Side-chain replacements in a minibinder against a crustacean phosphatase-domain protein

The target was a tyrosine-specific protein phosphatase domain-containing protein from Eumalacostraca, possibly represented here by a single domain.

Target sequence: MEGVGHIVTLSQEKQPPAGCTERGVHCHLIDVPEFSAPTMAQVDKFIGICEWSHGTGSVVCVHCRMGLGRTGTMLACYLVKYFNKTPQKAIAQIRQLRPYSIETQEQEDAVKDYYEYIRSSLKTNKTNKQSFINRFFCT

Its site combined an exposed strand edge, nonpolar patches on nearby helices and loops, and several positively charged side chains. The binder was an 87-residue miniprotein.

Starting binder sequence: QEEEEREIEKLTLKELRERVEEEGGPPVPIDESVEDVEFILVRQRTSSSTPYPVVIYDDEDDENFLDTVLSIFELLRILERALRRRQ

Predicted complex (target, then binder):
């Protein structure tokens, strides 16, 4: 019963479904206004819910009322994080499945920003590795 | 049927049930009124602590939403058990 799953609602306009607790479902609201992109903190919150779900062997459902832009953007960030997709590849793949997904330039830019956001941490590690290589070969 | 096709795909509830049966899981009754509900399934492939399957669902109707999502969750749980047994 516990750990049945997680529901993440992205709609500012819509509350998470009633009755989640009685059905053993964890419900979360990440309130992203329509036609807006999630912030990097909101994407991190979603990823954290996915990791919690993994740790308990359950499933995550993400949705919103008008599910083409906000859910698409969040999914694209997920593909960037876990499937090593470039922003362009992630967006194209989602649009192939759901035409007109990721509706605004702000939403496209958020996928690119998330890509750079997580690569900042990796760049720190790569910079250290690259600096070592440069010293070895250029000294 | 290739590796990338299985990463992310669009399914109906009926198709998910069929996949459960193909993998040796039990037949699961689902209401005919919701069997054509579509969702996107993202499956984890690799390495390390990647999260379990993620579902993207179009929210069309508040009255059936929670029950439909719970059916998806149950079918995915059964599918994962069947796949583990075949692995």
């Amino acid at each position: 019963m516990e750990g049945v799953g997680h529901i993440v609602t992205l709609s500012q306009e819509k509350q998470p479904p009633a009755g989640c607790t009685e059905r053993g479902v964890h419900c979360h609201l990440i309130d992203v206004p329509e036609f807006s992109a999630p912030t990097m903190a909101q994407v991190d919150k979603f990823i954290g819910i996915c990791e919690w779900s993994h740790g308990t062997g359950s499933v995550v459902c993400v949705h919103c009322r008008m599910g083409l832009g906000r859910t698409g953007t969040m999914l694209a960030c997920y593909l960037v994080k876990y499937f090593n997709k470039t922003p362009q590849k992630a967006i194209a793949q989602i649009r192939q499945l759901r035409p007109y997904s990721i509706e605004t330039q702000e939403q496209e830019d958020a996928v690119k920003d998330y890509y750079e956001y997580i690569r900042s941490s990796l760049k720190t590690n790569k910079t250290n590795k690259q600096s070592f290589i440069n010293r070895f070969f250029c000294t | 049927q290739e590796e990338e096709e299985r990463e992310i795909e669009k399914l109906t509830l009926k198709e998910l049930r069929e996949r459960v049966e193909e993998e040796g899981g039990p037949p699961v009754p689902i209401d005919e009124s919701v069997e054509d509900v579509e969702f996107i399934l993202v499956r984890q492939r690799t390495s390390s602590s990647t999260p379990y399957p993620v579902v993207i669902y179009d929210d069309e109707d508040d009255e059936n939403f929670l029950d439909t999502v719970l059916s998806i969750f149950e079918l995915l749980r059964i599918l994962e058990r069947a796949l583990r047994r075949r692995q």

In the starting model, the binder's fourth strand paired with the backbone of target Val60 and Val62. Its third helix lay against target Ile7, Pro17, Val59 and Cys61, while its first two strands reached target Leu75, Tyr78, Phe83, Leu97 and Arg98. All structures and binding effects described here came from computation, not measurement. Each mutant was made from the current lead, the best design up to that point, and compared with it.

1. For binding to the target, Glu23→Asn was predicted to be inconsequential. The position lay in the binder's second helix, where neither side chain made lasting contact with the target, so the lost negative charge probably had no role at the interface. The starting design remained the current lead.

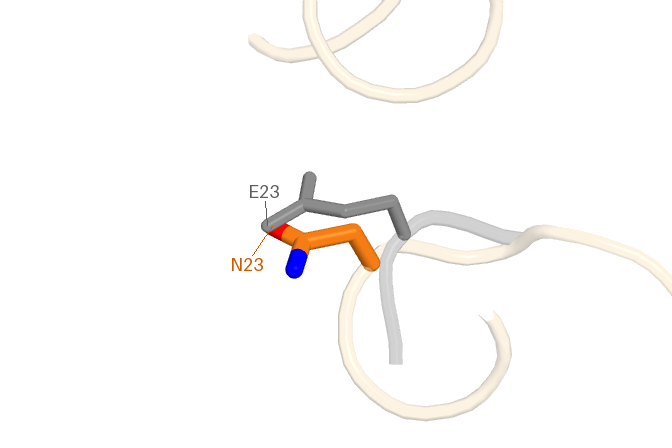
Binder Glu23→Asn, with the old side chain gray and the new one orange; target residues, otherwise blue, are too distant to be drawn. The close-ups each come from a single predicted structure, whose polar contacts are dashed; a bond that most other predictions lack is treated as absent in the text.

2. Tyr52→Ser was assessed, and the modelled binder performed like the current lead. In this binder loop, tyrosine had rested against target His54 and Gly57. Serine instead hydrogen-bonded to the backbone of target Ser58 and, through its own backbone, to target Tyr78, while binder Ile8 lost contact with target Leu75. The new bonds may have offset the lost packing. Tyrosine was retained.

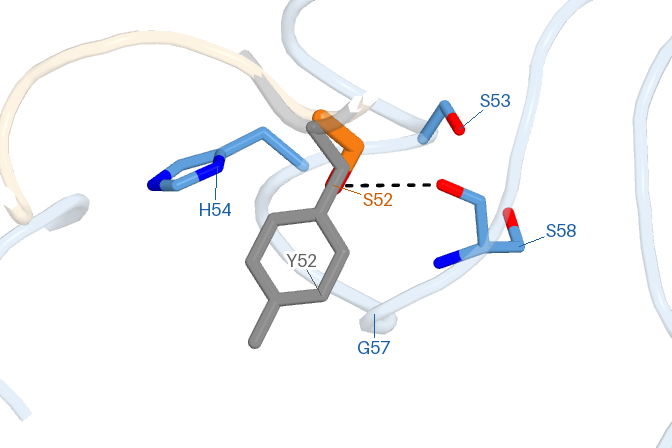
Binder Tyr52→Ser beside target Ser53, His54, Gly57 and Ser58.

3. With Thr50→Trp present, the binder's hold on the target was expected to stay about the same. Threonine, in the binder's third strand, had touched target Tyr82, whereas the much larger tryptophan found no stable partner. The original contact therefore seemed dispensable. The replacement was not kept.

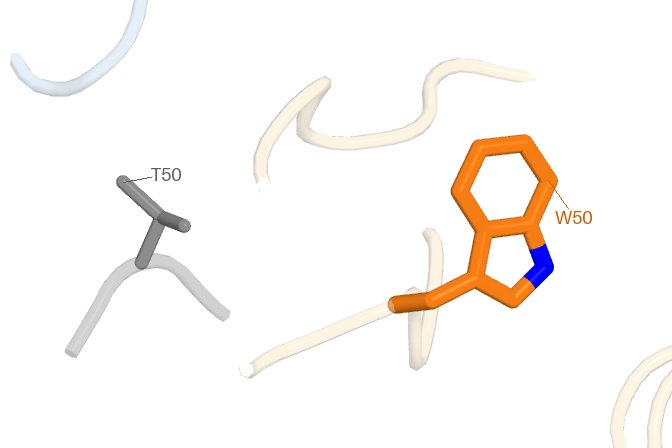
Binder Thr50→Trp, with the old binder superimposed on the new pose and no target residue near enough to draw.

4. Gln44→Val made little difference to predicted binding. Glutamine, in the binder's second strand, had only grazed target Tyr82 and Phe83, and valine settled against Phe83. A branched nonpolar side chain generally suits both a strand and an aromatic neighbor, but this contact apparently added little. The current lead was unchanged.

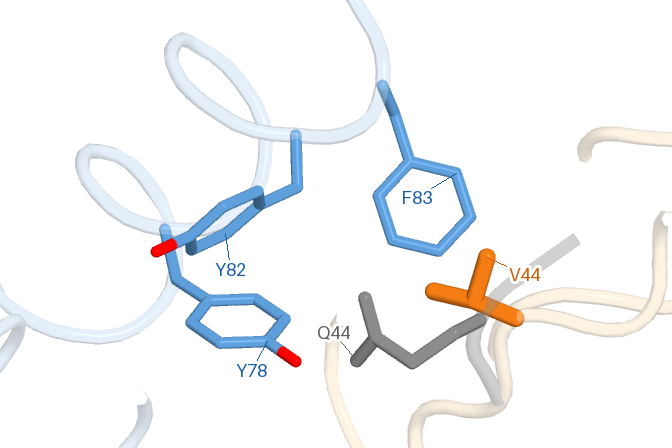
Binder Gln44→Val near target Tyr78, Tyr82 and Phe83.

5. Pro51→Gln was assessed, and the binder was predicted to outperform the current lead. Proline, in the binder's third strand, had lain against target Cys50 and Tyr82. Glutamine exchanged those contacts for a hydrogen bond to target His54, and binder Lys10 lost its packing against target Leu97. The gain may have come from the new bond or from freeing a backbone constrained by the proline ring. This mutant became the current lead.

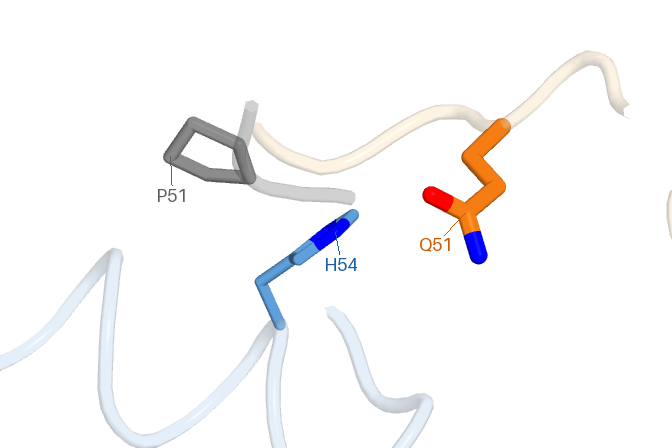
Binder Pro51→Gln beside target His54, with the old binder superimposed on the new pose.

6. With Tyr52→Arg in place, the binder's grip was predicted to loosen. In the current lead, this loop tyrosine only brushed target Val59. Arginine reached target His54 and Gly57, but binder Asp58 lost a hydrogen bond to target Thr71. The long, charged side chain may have fitted at some cost to the surrounding interface, although the contacts did not establish a cause. It was discarded.

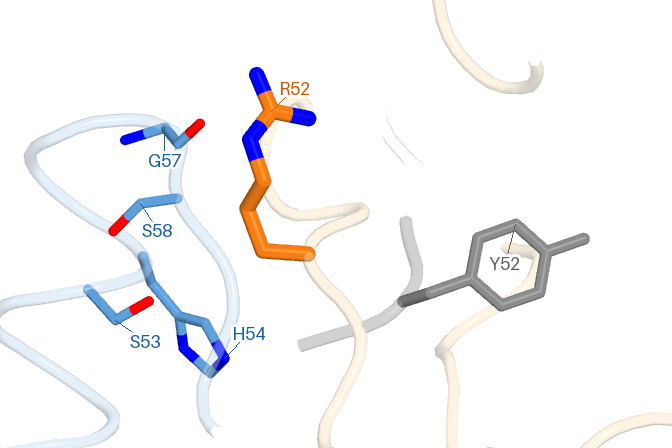
Binder Tyr52→Arg with target Ser53, His54, Gly57 and Ser58.

7. For binding to the target, Asp58→Gly was computed to be harmful. Just beyond the binder's fourth strand, aspartate had formed a salt bridge with target Arg98 and had both touched and hydrogen-bonded to target Thr71. Glycine made only glancing contact with target Arg65, Met66, Gly67 and Arg98. Removing the arginine's polar partner was a likely cause, perhaps along with added loop flexibility. Aspartate stayed.

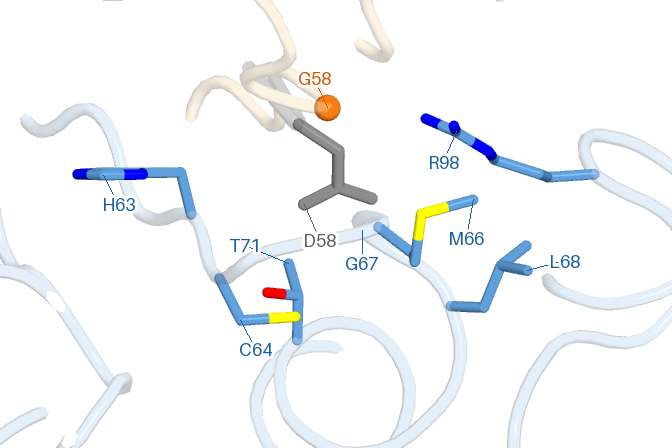
Binder Asp58→Gly among target residues including Met66, Gly67, Thr71 and Arg98.

8. On assessment of Ile40→Pro, the modelled binder underperformed the current lead. Isoleucine, in the binder's second strand, had leaned on target Arg98, and proline touched both Arg98 and Leu97. Binder Lys10 and Asp58 gained packing, but three links disappeared: binder Ile56 to target Val62, binder Asp58 to target Thr71, and binder Asp62 to target Lys14. Proline lacks a backbone amide hydrogen and may have distorted the sheet. The mutant was dropped.

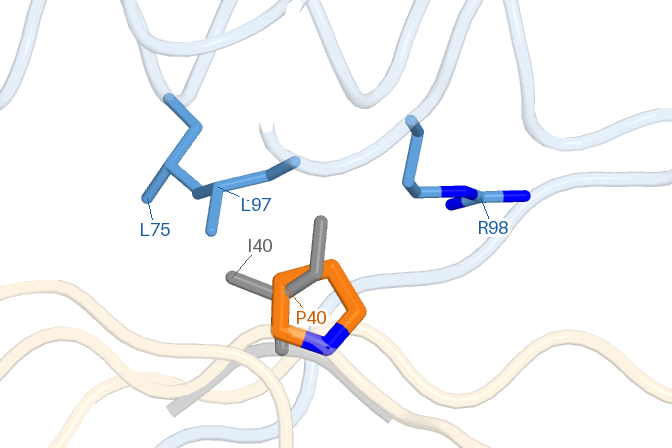
Binder Ile40→Pro beside target Leu75, Leu97 and Arg98.

9. With Asp59→Gly present, the binder's hold was expected to tighten. This loop aspartate had paired with target Lys14 in the starting design but had no steady partner in the current lead, and glycine had none either. Nearby, binder Tyr57 gained packing against target Cys61 and His63, while binder Asp58, Asp62 and Phe73 lost links to target Thr71, Lys14 and Val60, respectively. A more pliable loop may have let the adjoining strand settle better. This mutant, which also carried Gln51, became the current lead.

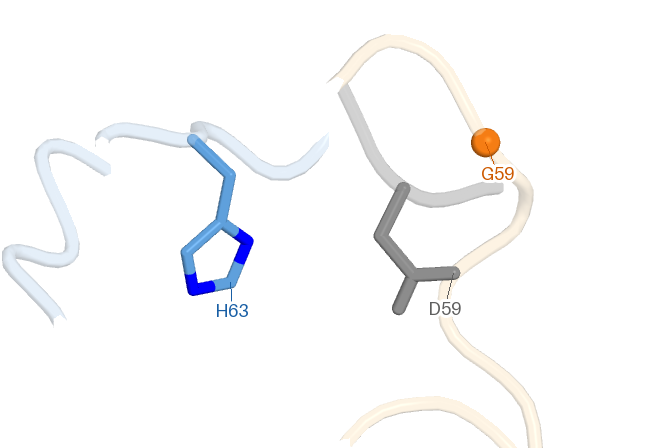
Binder Asp59→Gly near target His63.

10. Leu76→Val was inconsequential for computed binding. Both side chains, in the binder's third helix, only skimmed target Val59, although binder Phe73 lost contact with target Val4. The position seemed peripheral enough to accept a shorter nonpolar residue. Leucine was retained.

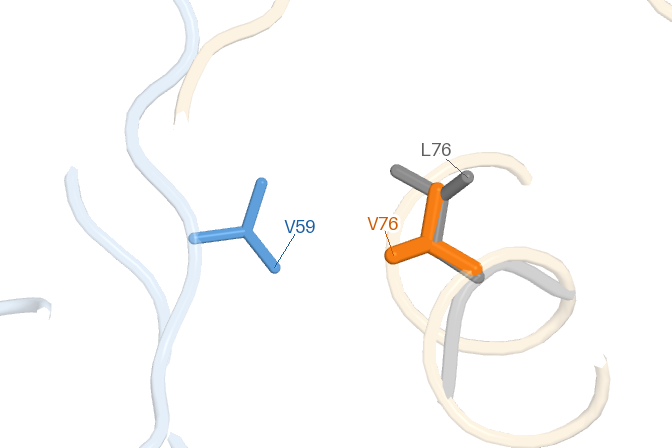
Binder Leu76→Val beside target Val59.

11. Phe65→Leu was assessed, and the binder was predicted to match the current lead. From the binder's third helix, phenylalanine had covered target Ile7, Pro17 and His63. Leucine kept the latter two contacts, suggesting that nonpolar bulk sufficed without an aromatic ring. The replacement was not carried forward.

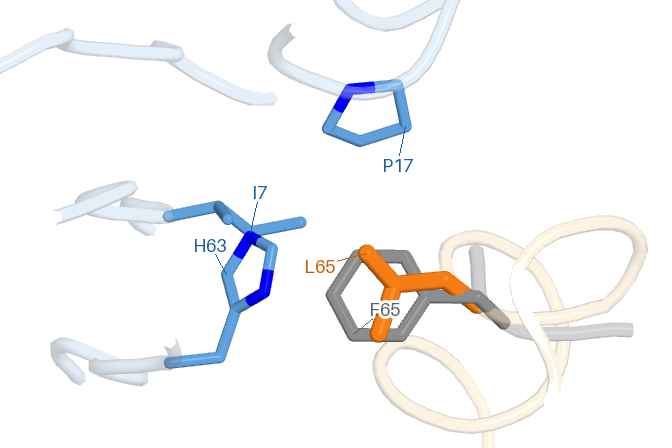
Binder Phe65→Leu with target Ile7, Pro17 and His63.

12. With Asp58→Asn in place, the binder's modelled grip held. The loop residue still lay against target Arg98, with a hydrogen bond replacing the salt bridge. Elsewhere, binder Arg6 engaged target Tyr82 and Phe83, binder Glu7 released target Phe83 and Lys85, and binder Val42 left target Tyr78. Compared with glycine at this position, the result suggested that a polar partner for the arginine mattered more than a full charge. The current lead stood.

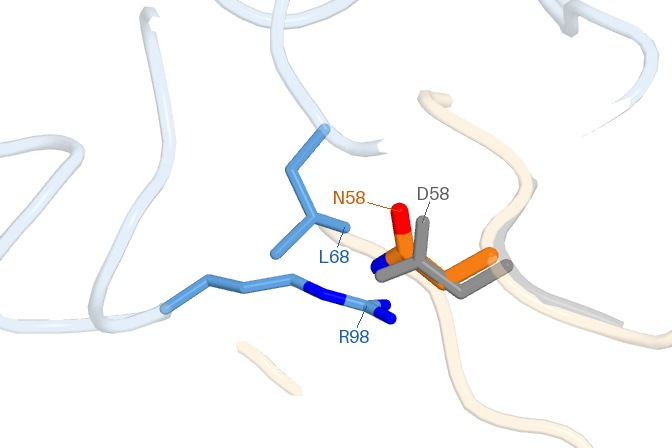
Binder Asp58→Asn near target Leu68 and Arg98.

13. For binding to the target, Glu5→Ile was predicted to be detrimental. Glutamate, in the binder's first helix, had scarcely reached target Gln93, and isoleucine made no lasting contact. Binder Glu7 lost its packing against target Phe83 and its salt bridge with Lys85, and binder Ile8 left target Ile94. New contacts from binder Ile40 and Leu76 apparently did not compensate. The effect seemed indirect, perhaps a shift of the first helix. Glutamate was kept.

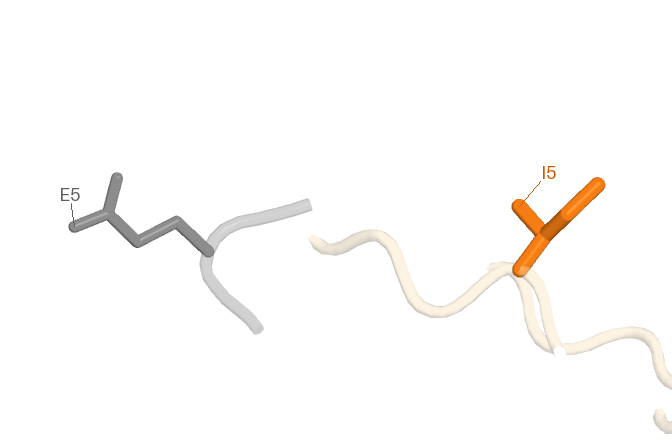
Binder Glu5→Ile, with the old binder overlaid on the new pose and no target residue within drawing range.

14. When Ile40→Thr was assessed, the modelled binder performed on a par with the current lead. Threonine preserved the contact with target Arg98. Binder Arg6 replaced Glu7 against target Phe83, the Glu7 salt bridge was lost, and binder Asp58 no longer packed against target Arg98. Threonine branches like isoleucine and probably supported the second strand in a way proline could not. It was not adopted.

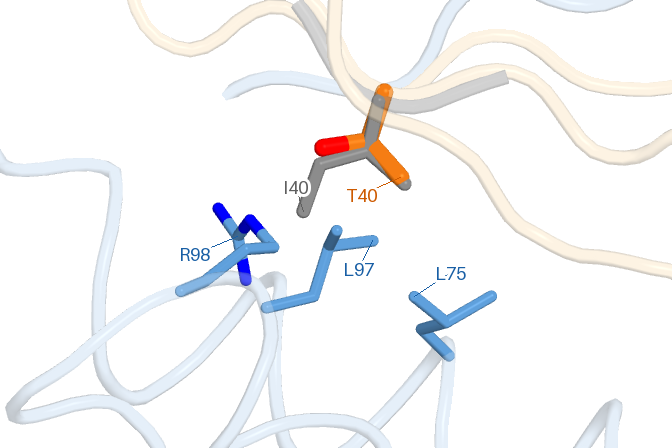
Binder Ile40→Thr with target Leu75, Leu97 and Arg98.

15. With Arg43→Gln present, the binder's hold was expected to weaken. Either residue at this second-strand position merely grazed target Phe83. Binder Tyr52 and Pro53 gained contacts with target His54 and Val59, respectively, while binder Glu7, Ile8 and Tyr57 lost theirs with target Lys85, Ile94 and Cys61. The local contacts did not explain the result, and the scattered changes suggested altered seating of the binder. Arginine remained.

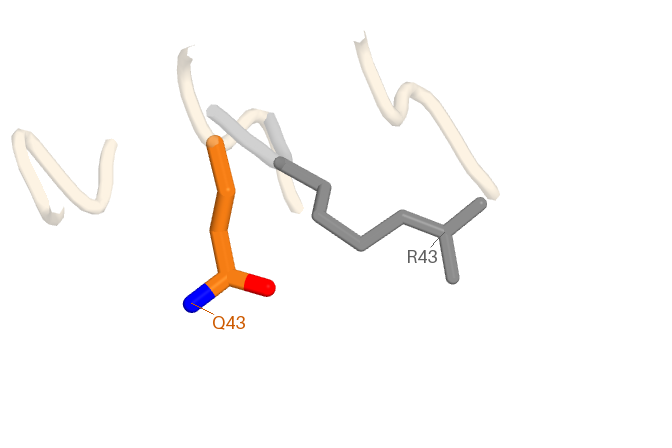
Binder Arg43→Gln, with no target residue close enough to show.

16. Val54→Tyr was severely harmful to predicted binding. Valine, in the binder's fourth strand, had fitted against target Tyr78. Tyrosine also reached target Cys50 and Val60, and binder Ile40 gained target Leu97, but binder Ile8 and Leu66 lost contact with target Ile94 and Gly19. The large ring and its hydroxyl probably crowded a tight, largely nonpolar space, disturbing both flanks of the interface. The mutant was rejected.

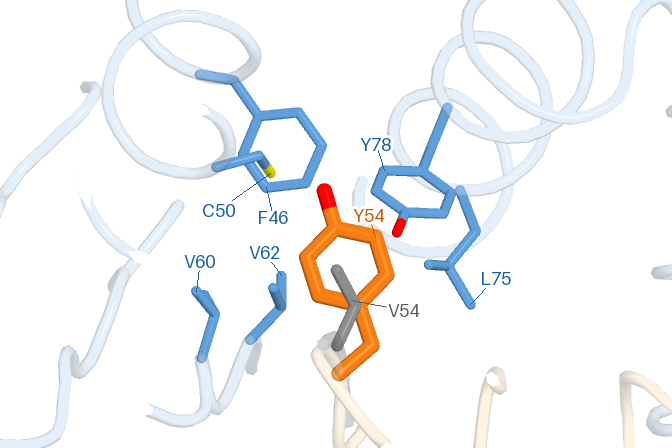
Binder Val54→Tyr among target Phe46, Cys50, Val60, Val62, Leu75 and Tyr78.

17. Pro53→Gly was assessed, and the binder was computed to fall short of the current lead. Both residues, in the loop entering the binder's fourth strand, formed a backbone hydrogen bond with target Val60. Binder Ile40, Gln44 and Leu76 gained contacts, but binder Tyr57 lost its packing against target Cys61 and His63, and binder Ile8 left target Ile94. Proline's rigidity may have helped position the pairing strand, and it was retained.

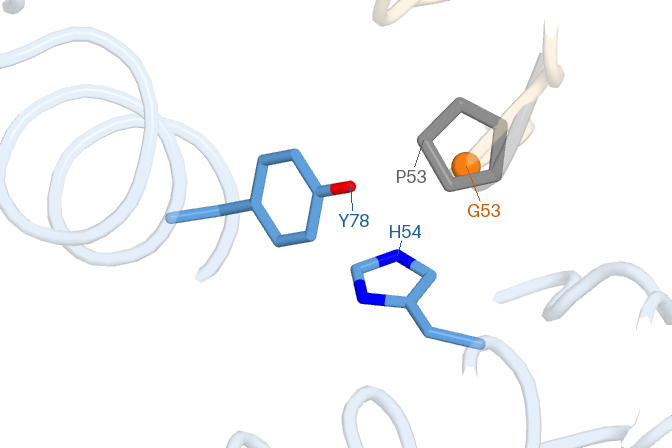
Binder Pro53→Gly near target His54 and Tyr78.

18. With Gln44→His in place, the binder's predicted hold was essentially unchanged. In the current lead, this second-strand glutamine rested on target Phe83. Histidine kept that contact and added packing and a hydrogen bond with target Tyr78, while binder Val55 lost contact with target Cys61. The gain and loss may have cancelled, and the replacement was not kept.

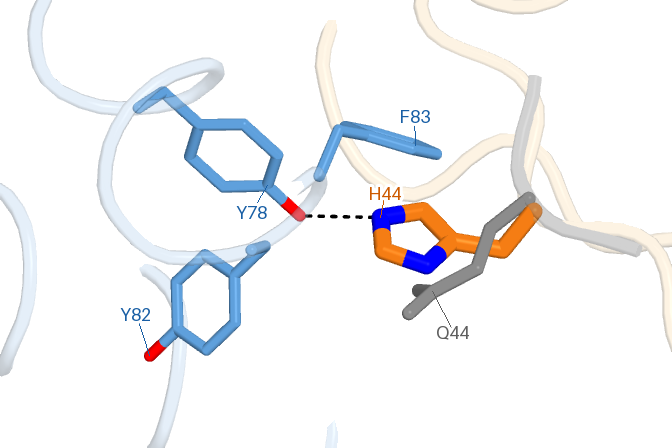
Binder Gln44→His beside target Tyr78, Tyr82 and Phe83.

The best design overall was mutant 9, carrying Pro51→Gln and Asp59→Gly. It was predicted to bind far better than the starting design, and its interface was modelled with confidence.

Final binder sequence: QEEEEREIEKLTLKELRERVEEEGGPPVPIDESVEDVEFILVRQRTSSSTQYPVVIYDGEDDENFLDTVLSIFELLRILERALRRRQ

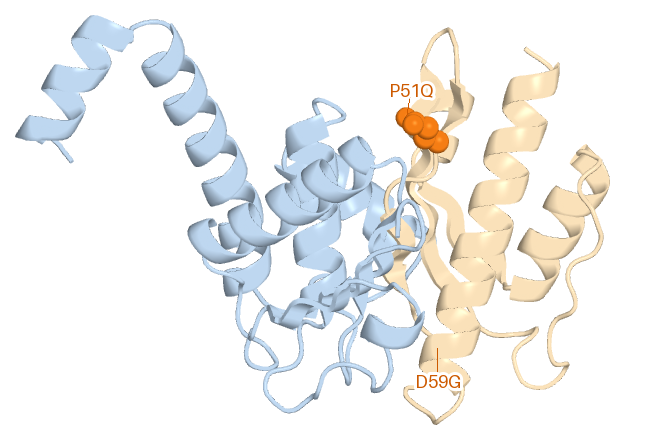
The final complex, with the target pale blue, the binder pale orange, and the replacements Pro51→Gln and Asp59→Gly as orange spheres.

The predictions favored a binder that paired its Pro53, Val55 and Tyr57 backbone with target Val60 and Val62, with compact Val54 against target Tyr78 and Ile56 against target Val62, Thr71 and Leu75. Nonpolar side chains flanked this pairing: binder Ile8 and Val42 on the target's helical face, and Phe65, Val69, Leu70 and Phe73 along the binder's third helix. Binder Glu7, Asp58, Asp61 and Asp67 met target Lys85, Arg98, Lys14 and Arg23, respectively. Many of these positions were never varied, so their importance was inferred from contacts alone.

Among the binder positions tested, the models favored glutamine at 51 and glycine at 59, although neither had a steady target contact in the final complex. They accepted aspartate or asparagine at 58, branched isoleucine or threonine at 40, and phenylalanine or leucine at 65. They disfavored bulky tyrosine at 54 most strongly, and also glycine at 53 or 58, proline at 40, arginine at 52, isoleucine at 5 and glutamine at 43. A well-seated pairing strand appeared to matter more to predicted binding than added side-chain contact.